The target was a DUF952 domain-containing protein.

Target sequence: MAMIYHLASGPEWEAATAARAYRMSTRGKSLDDGATFIHAARPEQVGLVANFVYADVTEPLCLLTIDTERLVSAVCDEDLDGSGMAFPHIYGPLNPDAVVAVTPYERGADGRWPDVVPQAVS

Starting binder: GKTLYQRFMDAVEENADDESVTAESLAEAVSRRNGVTDKKNYMLILHYAYRELQRVRKERRRARQ

Co-folded model of the target and the binder:
Amino acid sequence: MAMIYHLASGPEWEAATAARAYRMSTRGKSLDDGATFIHAARPEQVGLVANFVYADVTEPLCLLTIDTERLVSAVCDEDLDGSGMAFPHIYGPLNPDAVVAVTPYERGADGRWPDVVPQAVS
Amino acid sequence: GKTLYQRFMDAVEENADDESVTAESLAEAVSRRNGVTDKKNYMLILHYAYRELQRVRKERRRARQ
Repeated sequence: MAMIYHLASGPEWEAATAARAYRMSTRGKSLDDGATFIHAARPEQVGLVANFVYADVTEPLCLLTIDTERLVSAVCDEDLDGSGMAFPHIYGPLNPDAVVAVTPYERGADGRWPDVVPQAVS
Repeated sequence: GKTLYQRFMDAVEENADDESVTAESLAEAVSRRNGVTDKKNYMLILHYAYRELQRVRKERRRARQ
């Protein structure tokens, strides 16, 4: 079972549950405007992305924990541009019932966005 | 002051009409200009350079039609 992560605003996530489809990517881009996929991250990538993309954001975000086995849209772990860093890409809407946890994501005491510790199967 | 992401997006917008600019040349310029020497951060900038250049160029082509 593989978990991947996405950083959403609270309003974006609330709207998606009402619509039964999450269509946002990063920084206000969506599948309808500016994005061809929803950009996701492995747990060790969450902080890296957040500290780059959301460096100016002071309020908490929502960390969506996504079970890839529940996704209706395809997921590809891709390095499309040859950068040397692959990311999980969701090609299509994220069905909210694939989100197994929604947790507050907050800067640590050092002011940085933290990485996520992978959940172990117990 | 502007964040690295904001400066990166400025560079994308400033260079999108110059077809000689590649994702690599943009990422190298932004990294050099901002003192980015870390490999992971460089790779992240390169990843977003590919995507944002393509997106902005596509939007500008549509606007000209």

Every structure and binding outcome here came from computation rather than experiment.

The first swap, K40G, made the binder a worse predicted partner for the target. K40, in the binder's third helix, had rested against target L48, and with glycine there the complex could not be modelled reliably. Glycine both removes the side chain and tends to loosen a helix, so either effect may have contributed. The starting design remained the baseline.

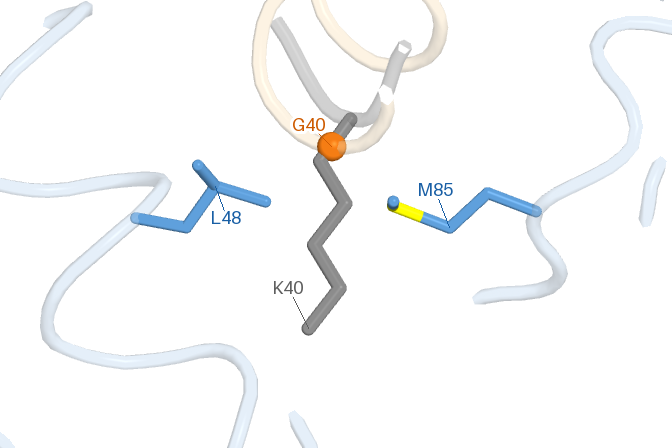
K40G beside target L48 and M85, with the old side chain in gray, the new residue in orange and target residues in blue. Each close-up shows one of several predicted models, with close polar atoms joined by dashes; a bond that most other predictions lack is treated as absent in the text.

With H47L in place, the target was predicted to be held less well than by the baseline. H47, also in helix 3, had hydrogen-bonded to target H39 and leaned on target F87. The leucine variant had no dependable binding position and was dropped. Leucine offers a greasy surface but no side-chain hydrogen bonding, which suggested that this spot needed more than hydrophobic bulk.

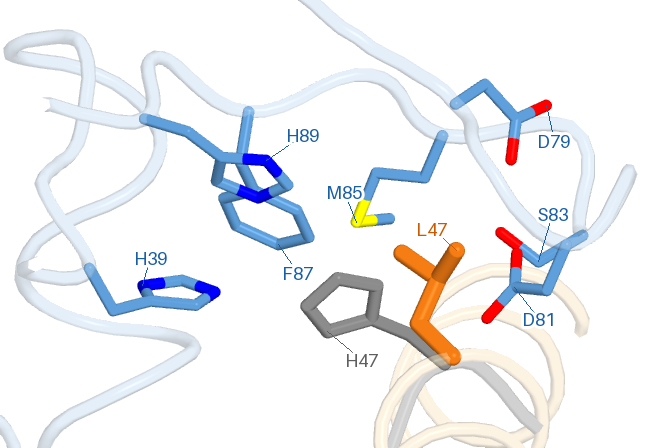
H47L laid onto the earlier design's pose, with target residues including H39, F87 and H89.

Predicted affinity after E52Y was essentially unaltered. The helix 3 glutamate had formed a salt bridge with target K29, whereas tyrosine only grazed target T26. Elsewhere, binder E59 took up a salt bridge with K29 and binder H47 gained a hydrogen bond to target D81, while binder L44 lost touch with target F87. These changes may have offset one another, and the baseline stood.

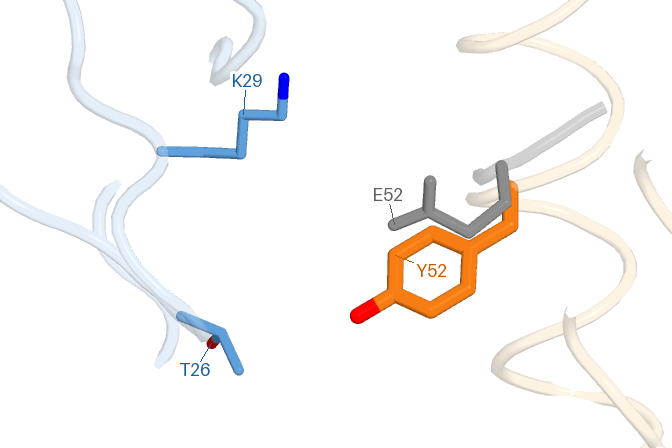
E52Y next to target T26 and K29.

The next step, H47R, weakened predicted binding and was set aside. Histidine's contacts with target H39 and F87 gave way to a complex too uncertain to interpret. Arginine can donate hydrogen bonds, but it is long, flexible and charged. Since leucine had also fallen short, the likely requirement was histidine's particular pairing of a compact ring with polar atoms.

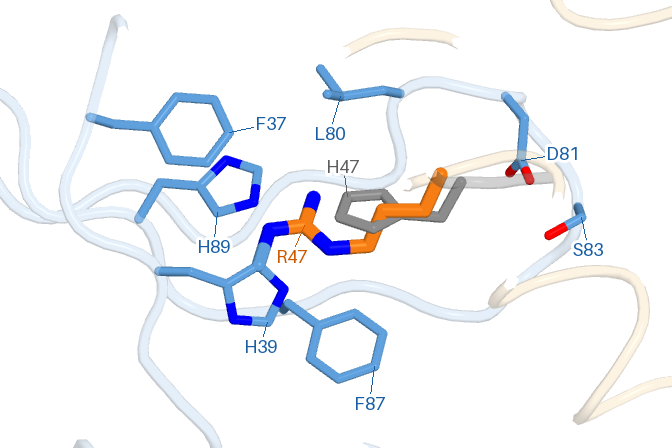
H47R among target residues including F37, H39, D81 and F87.

With Y50W, the binder was expected to engage the target about as well as the baseline did. Tyrosine on helix 3 had lain against target D81, and the larger tryptophan also reached target F37 and L80. Binder H47 gained packing and a hydrogen bond with D81, but binder E52 lost its salt bridge to target K29. The wider footprint brought no net benefit, so tyrosine stayed.

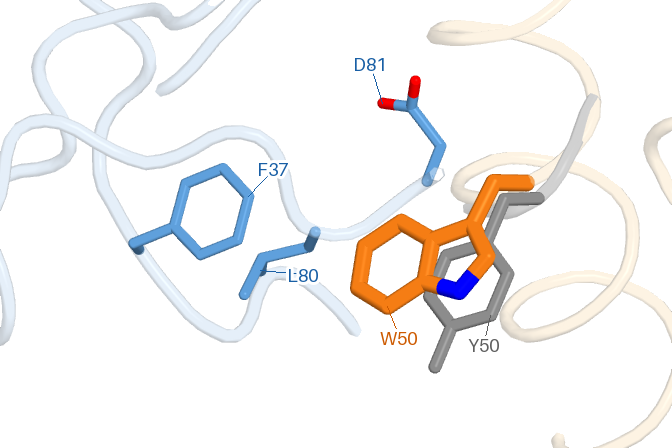
Y50W with target F37, L80 and D81.

Computed affinity for Y50F was also about level, and the swap was not kept. Phenylalanine sat against target D81 just as tyrosine had. The two differ only by a hydroxyl, so that group appeared to contribute little here.

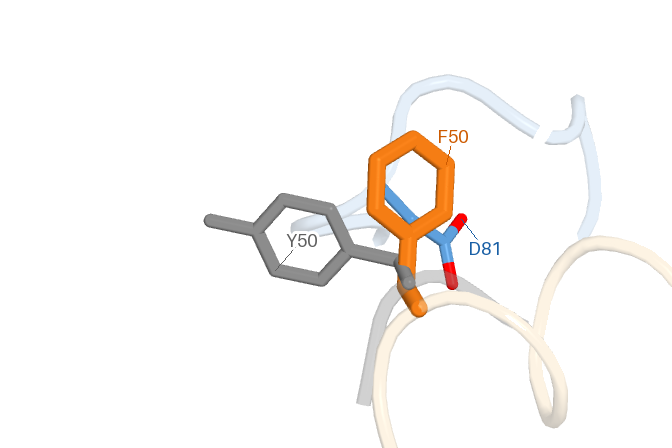
Y50F alongside target D81.

In the binder's first helix, Y5V made predicted binding worse. The tyrosine had spread across target R27, F52 and V53, and the valine variant could not be placed on the target with any certainty. A short, branched side chain probably could not span the same surface, and valine is also a modest helix former. Y5 was retained.

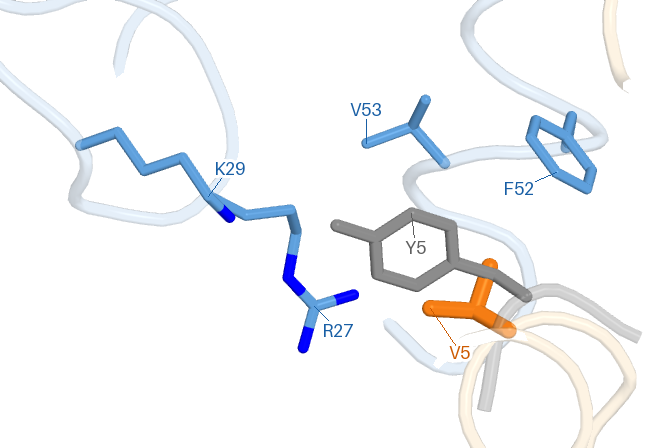
Y5V laid onto the earlier design's pose, near target R27, K29, F52 and V53.

With L46R in helix 3, the modelled hold on the target was far better than the baseline's. Leucine had simply touched target S83. Arginine preserved that contact while adding a salt bridge to target D81 and a hydrogen bond to its backbone. Binder Y48 also met target H39, and binder Y50 met target L80. A long, positive side chain seemed well matched to this acidic loop, where leucine could offer nothing polar. This variant became the baseline.

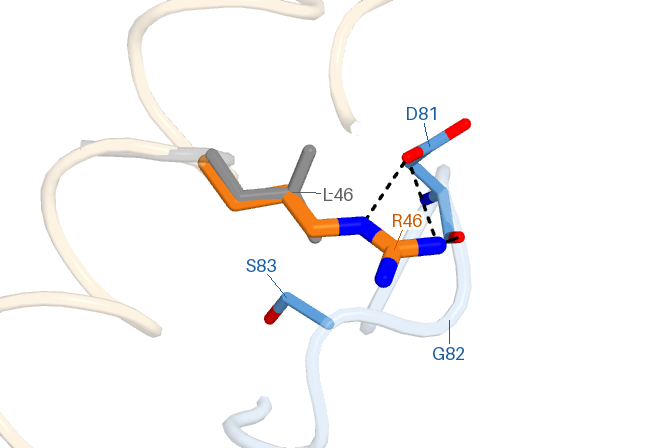
L46R beside target D81, G82 and S83.

Predicted affinity improved with N41L. The asparagine, on helix 3, had only brushed target L48, while leucine settled against target F52. Binder A23 also reached target D81, and binder H47 gained contact with target L80 and a hydrogen bond to target H89. Replacing a polar amide with a hydrocarbon plausibly suited the hydrophobic patch around F52, though the shifts elsewhere may have helped. L41 joined R46 in the baseline.

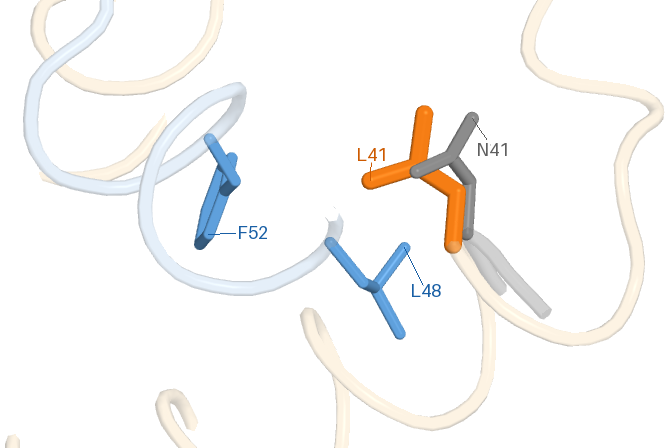
N41L with target L48 and F52.

M9L, in helix 1, made no real difference to predicted binding. Neither methionine nor leucine held a consistent contact with the target in this comparison, which fitted the neutral result. A hydrogen bond from binder Y48 to target T26 disappeared without evident cost, and the baseline kept M9.

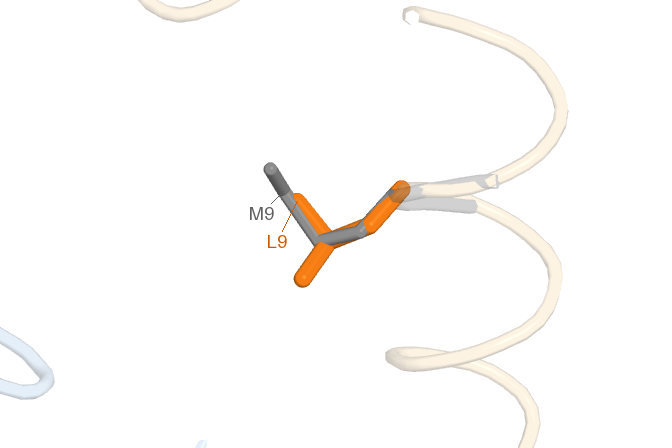
M9L on the binder, with no target residue near enough to be drawn.

With R51A in place, the target was predicted to be engaged better than by the baseline. The helix 3 arginine had hydrogen-bonded to target S25 and pressed against target F37, H39 and L80, whereas alanine scarcely reached F37 and L80. Binder H47 exchanged its hydrogen bond to target H39 for bonds to the backbone of target L80 and M85, and binder Y48 came against target T26. Binder Y5 and K40 lost their contacts with target R27 and L48, respectively.

One reading was that the bulky, charged arginine had crowded a largely hydrophobic spot, and trimming it let its neighbours settle more favorably. A51 was carried forward along with L41 and R46.

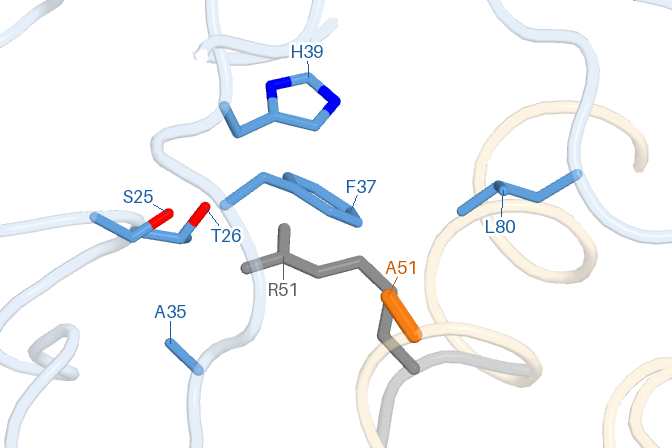
R51A amid target residues including S25, F37, H39 and L80.

Tried on this new baseline, Y50W left computed affinity about the same. Both rings lay against target L80 and D81. Binder K40 regained target L48, and binder H47 leaned on target H89 but gave up its bonds to the backbone of target L80 and M85. The larger ring again showed no advantage and was not adopted.

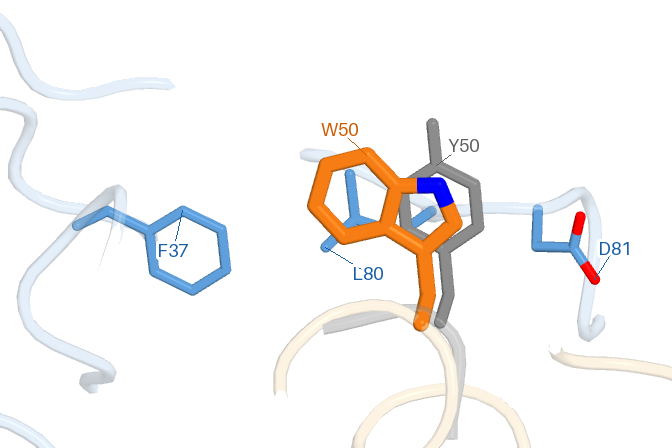
Y50W near target F37, L80 and D81.

The charge reversal E52K made the binder a poorer predicted partner. Glutamate had lain against target K29 and formed a salt bridge with it, while lysine merely skimmed target T26. Binder Y5 and K40 recovered their earlier contacts, but binder H47, Y48 and Q54 lost links to target M85, T26 and T36, respectively. Because neutral tyrosine had been tolerated on the starting design, placing a positive charge near K29 may have mattered more than losing the bridge. E52 stayed.

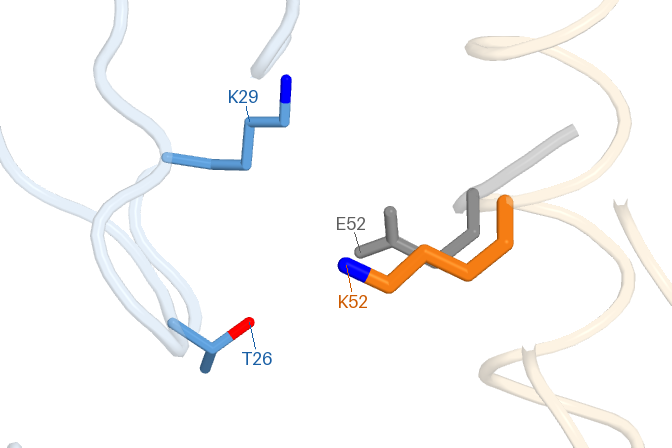
E52K beside target T26 and K29.

With M43R, modelled binding matched the baseline, which was left as it was. Arginine on helix 3 covered target S83, G84 and M85, just as methionine had. Its long stem could presumably stand in for methionine, but unlike binder R46 it formed no salt bridge.

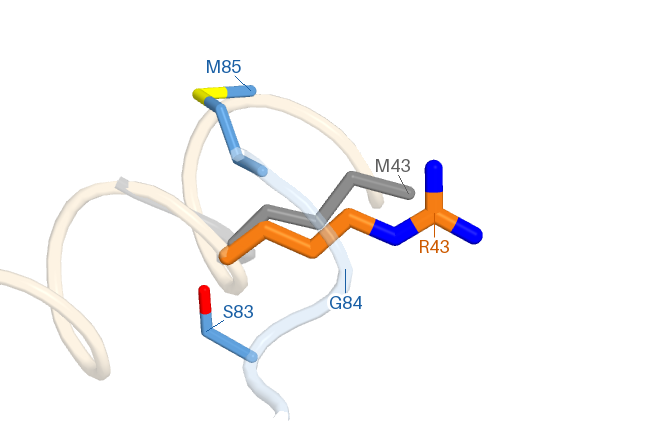
M43R along target S83, G84 and M85.

Expected affinity for E59I was little changed. The glutamate, far along helix 3, had sat close to the like charge of target D33. Isoleucine removed that pairing and touched target D33 and G34. Binder K58 gained hydrogen bonds to target T36 and the G34 backbone, and binder K40 met target L48, while binder R62 lost its bond to the backbone of target D32. The repulsion may have been mild, or its relief offset, and the swap was not kept.

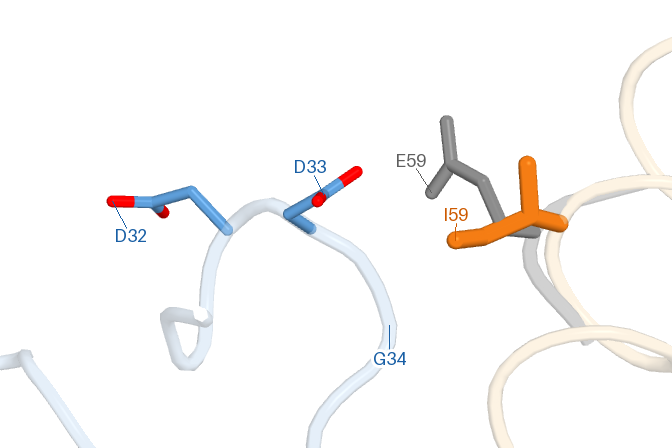
E59I with target D32, D33 and G34.

M43A left the binder's predicted grip much as it was. Alanine still touched target S83 and M85 but no longer G84, and binder H47 lost its hydrogen bond to the backbone of target M85. Most of methionine's length therefore seemed dispensable, although the baseline retained it.

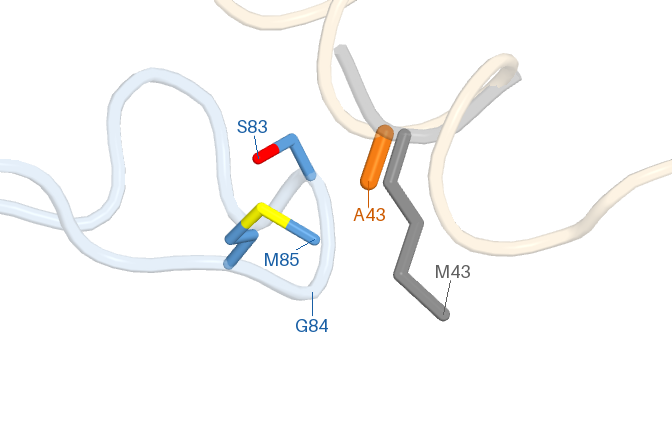
M43A near target S83, G84 and M85.

With R55K in helix 3, the target was predicted to be bound less well than by the baseline. Arginine had stretched across target K29, G34 and A35 despite sharing K29's charge, while lysine reached only G34. Binder H47, Q54 and K58 lost contacts with target M85, T36 and G34, respectively, though binder K40 regained target L48. Since the charge was conserved, arginine's reach and broad, flat tip were the likelier assets, and R55 stayed.

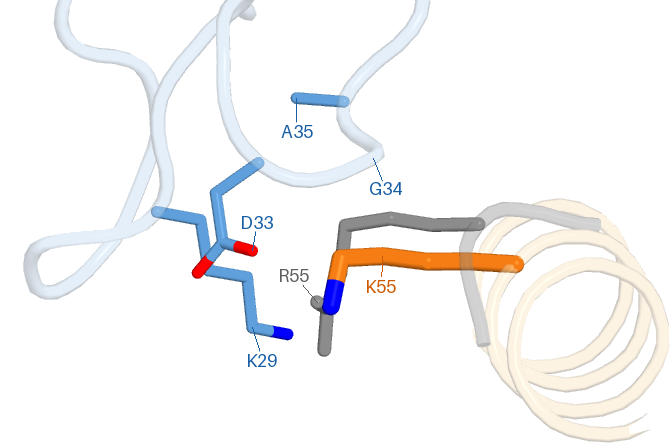
R55K among target K29, D33, G34 and A35.

Predicted affinity for M43L was effectively unaltered, so the baseline held. Leucine kept methionine's contacts with target S83 and M85 but missed G84. Binder K40 touched target L48 again, while binder H47 lost its bonds to the backbone of target L80 and M85. Together with arginine and alanine, leucine pointed to a position tolerant of both size and charge.

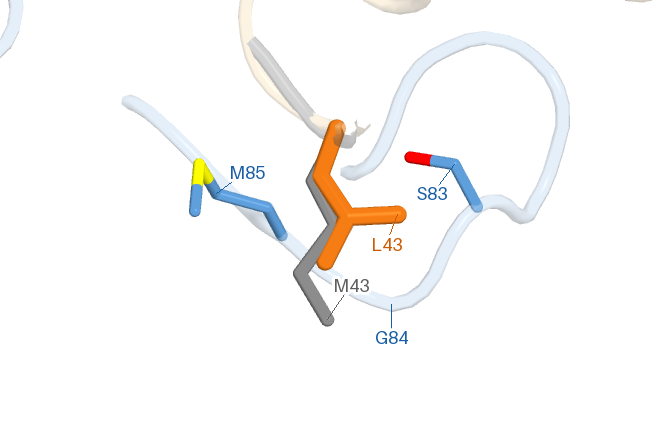
M43L beside target S83, G84 and M85.

The best design overall carried N41L, L46R and R51A. It was predicted to bind far better than the starting binder, and its interface was modelled with confidence.

Final binder: GKTLYQRFMDAVEENADDESVTAESLAEAVSRRNGVTDKKLYMLIRHYAYAELQRVRKERRRARQ

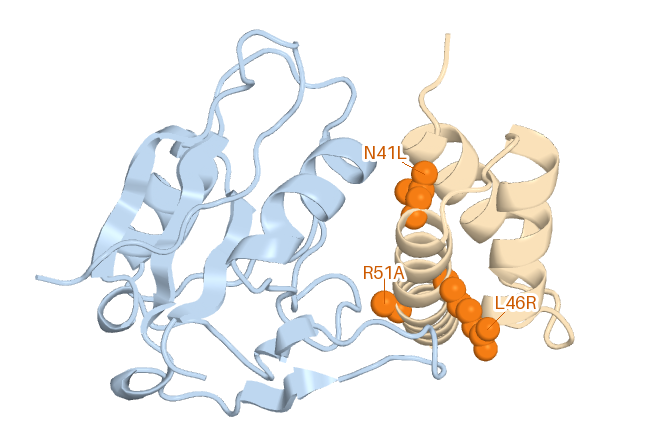
The whole final complex, with the target in pale blue, the binder in pale orange and the side chains that differ from the start as orange spheres.

For this target, the predictions favored a binder that covered the hydrophobic patch around target F52 and made polar contacts with the loop around target D81. Binder L4, Y5, F8, L41, L44, I45 and Y48 gathered on F52. Of these, only positions 5 and 41 were varied, with tyrosine preferred over valine and leucine over asparagine. At the loop, the models favored arginine at binder position 46 to pair with target D81, histidine at 47 for packing and hydrogen bonds, and a small alanine at 51. Near target K29 and G34, they favored arginine at binder position 55 and accepted either glutamate or tyrosine at 52.

The choices to avoid in the binder, by the same predictions, were glycine at 40, valine at 5, leucine or arginine at 47, and lysine at 52 or 55. There was more freedom elsewhere: position 43 accepted small, hydrophobic and positive side chains, position 50 took every aromatic ring tried, and leucine at 9 or isoleucine at 59 made little predicted difference.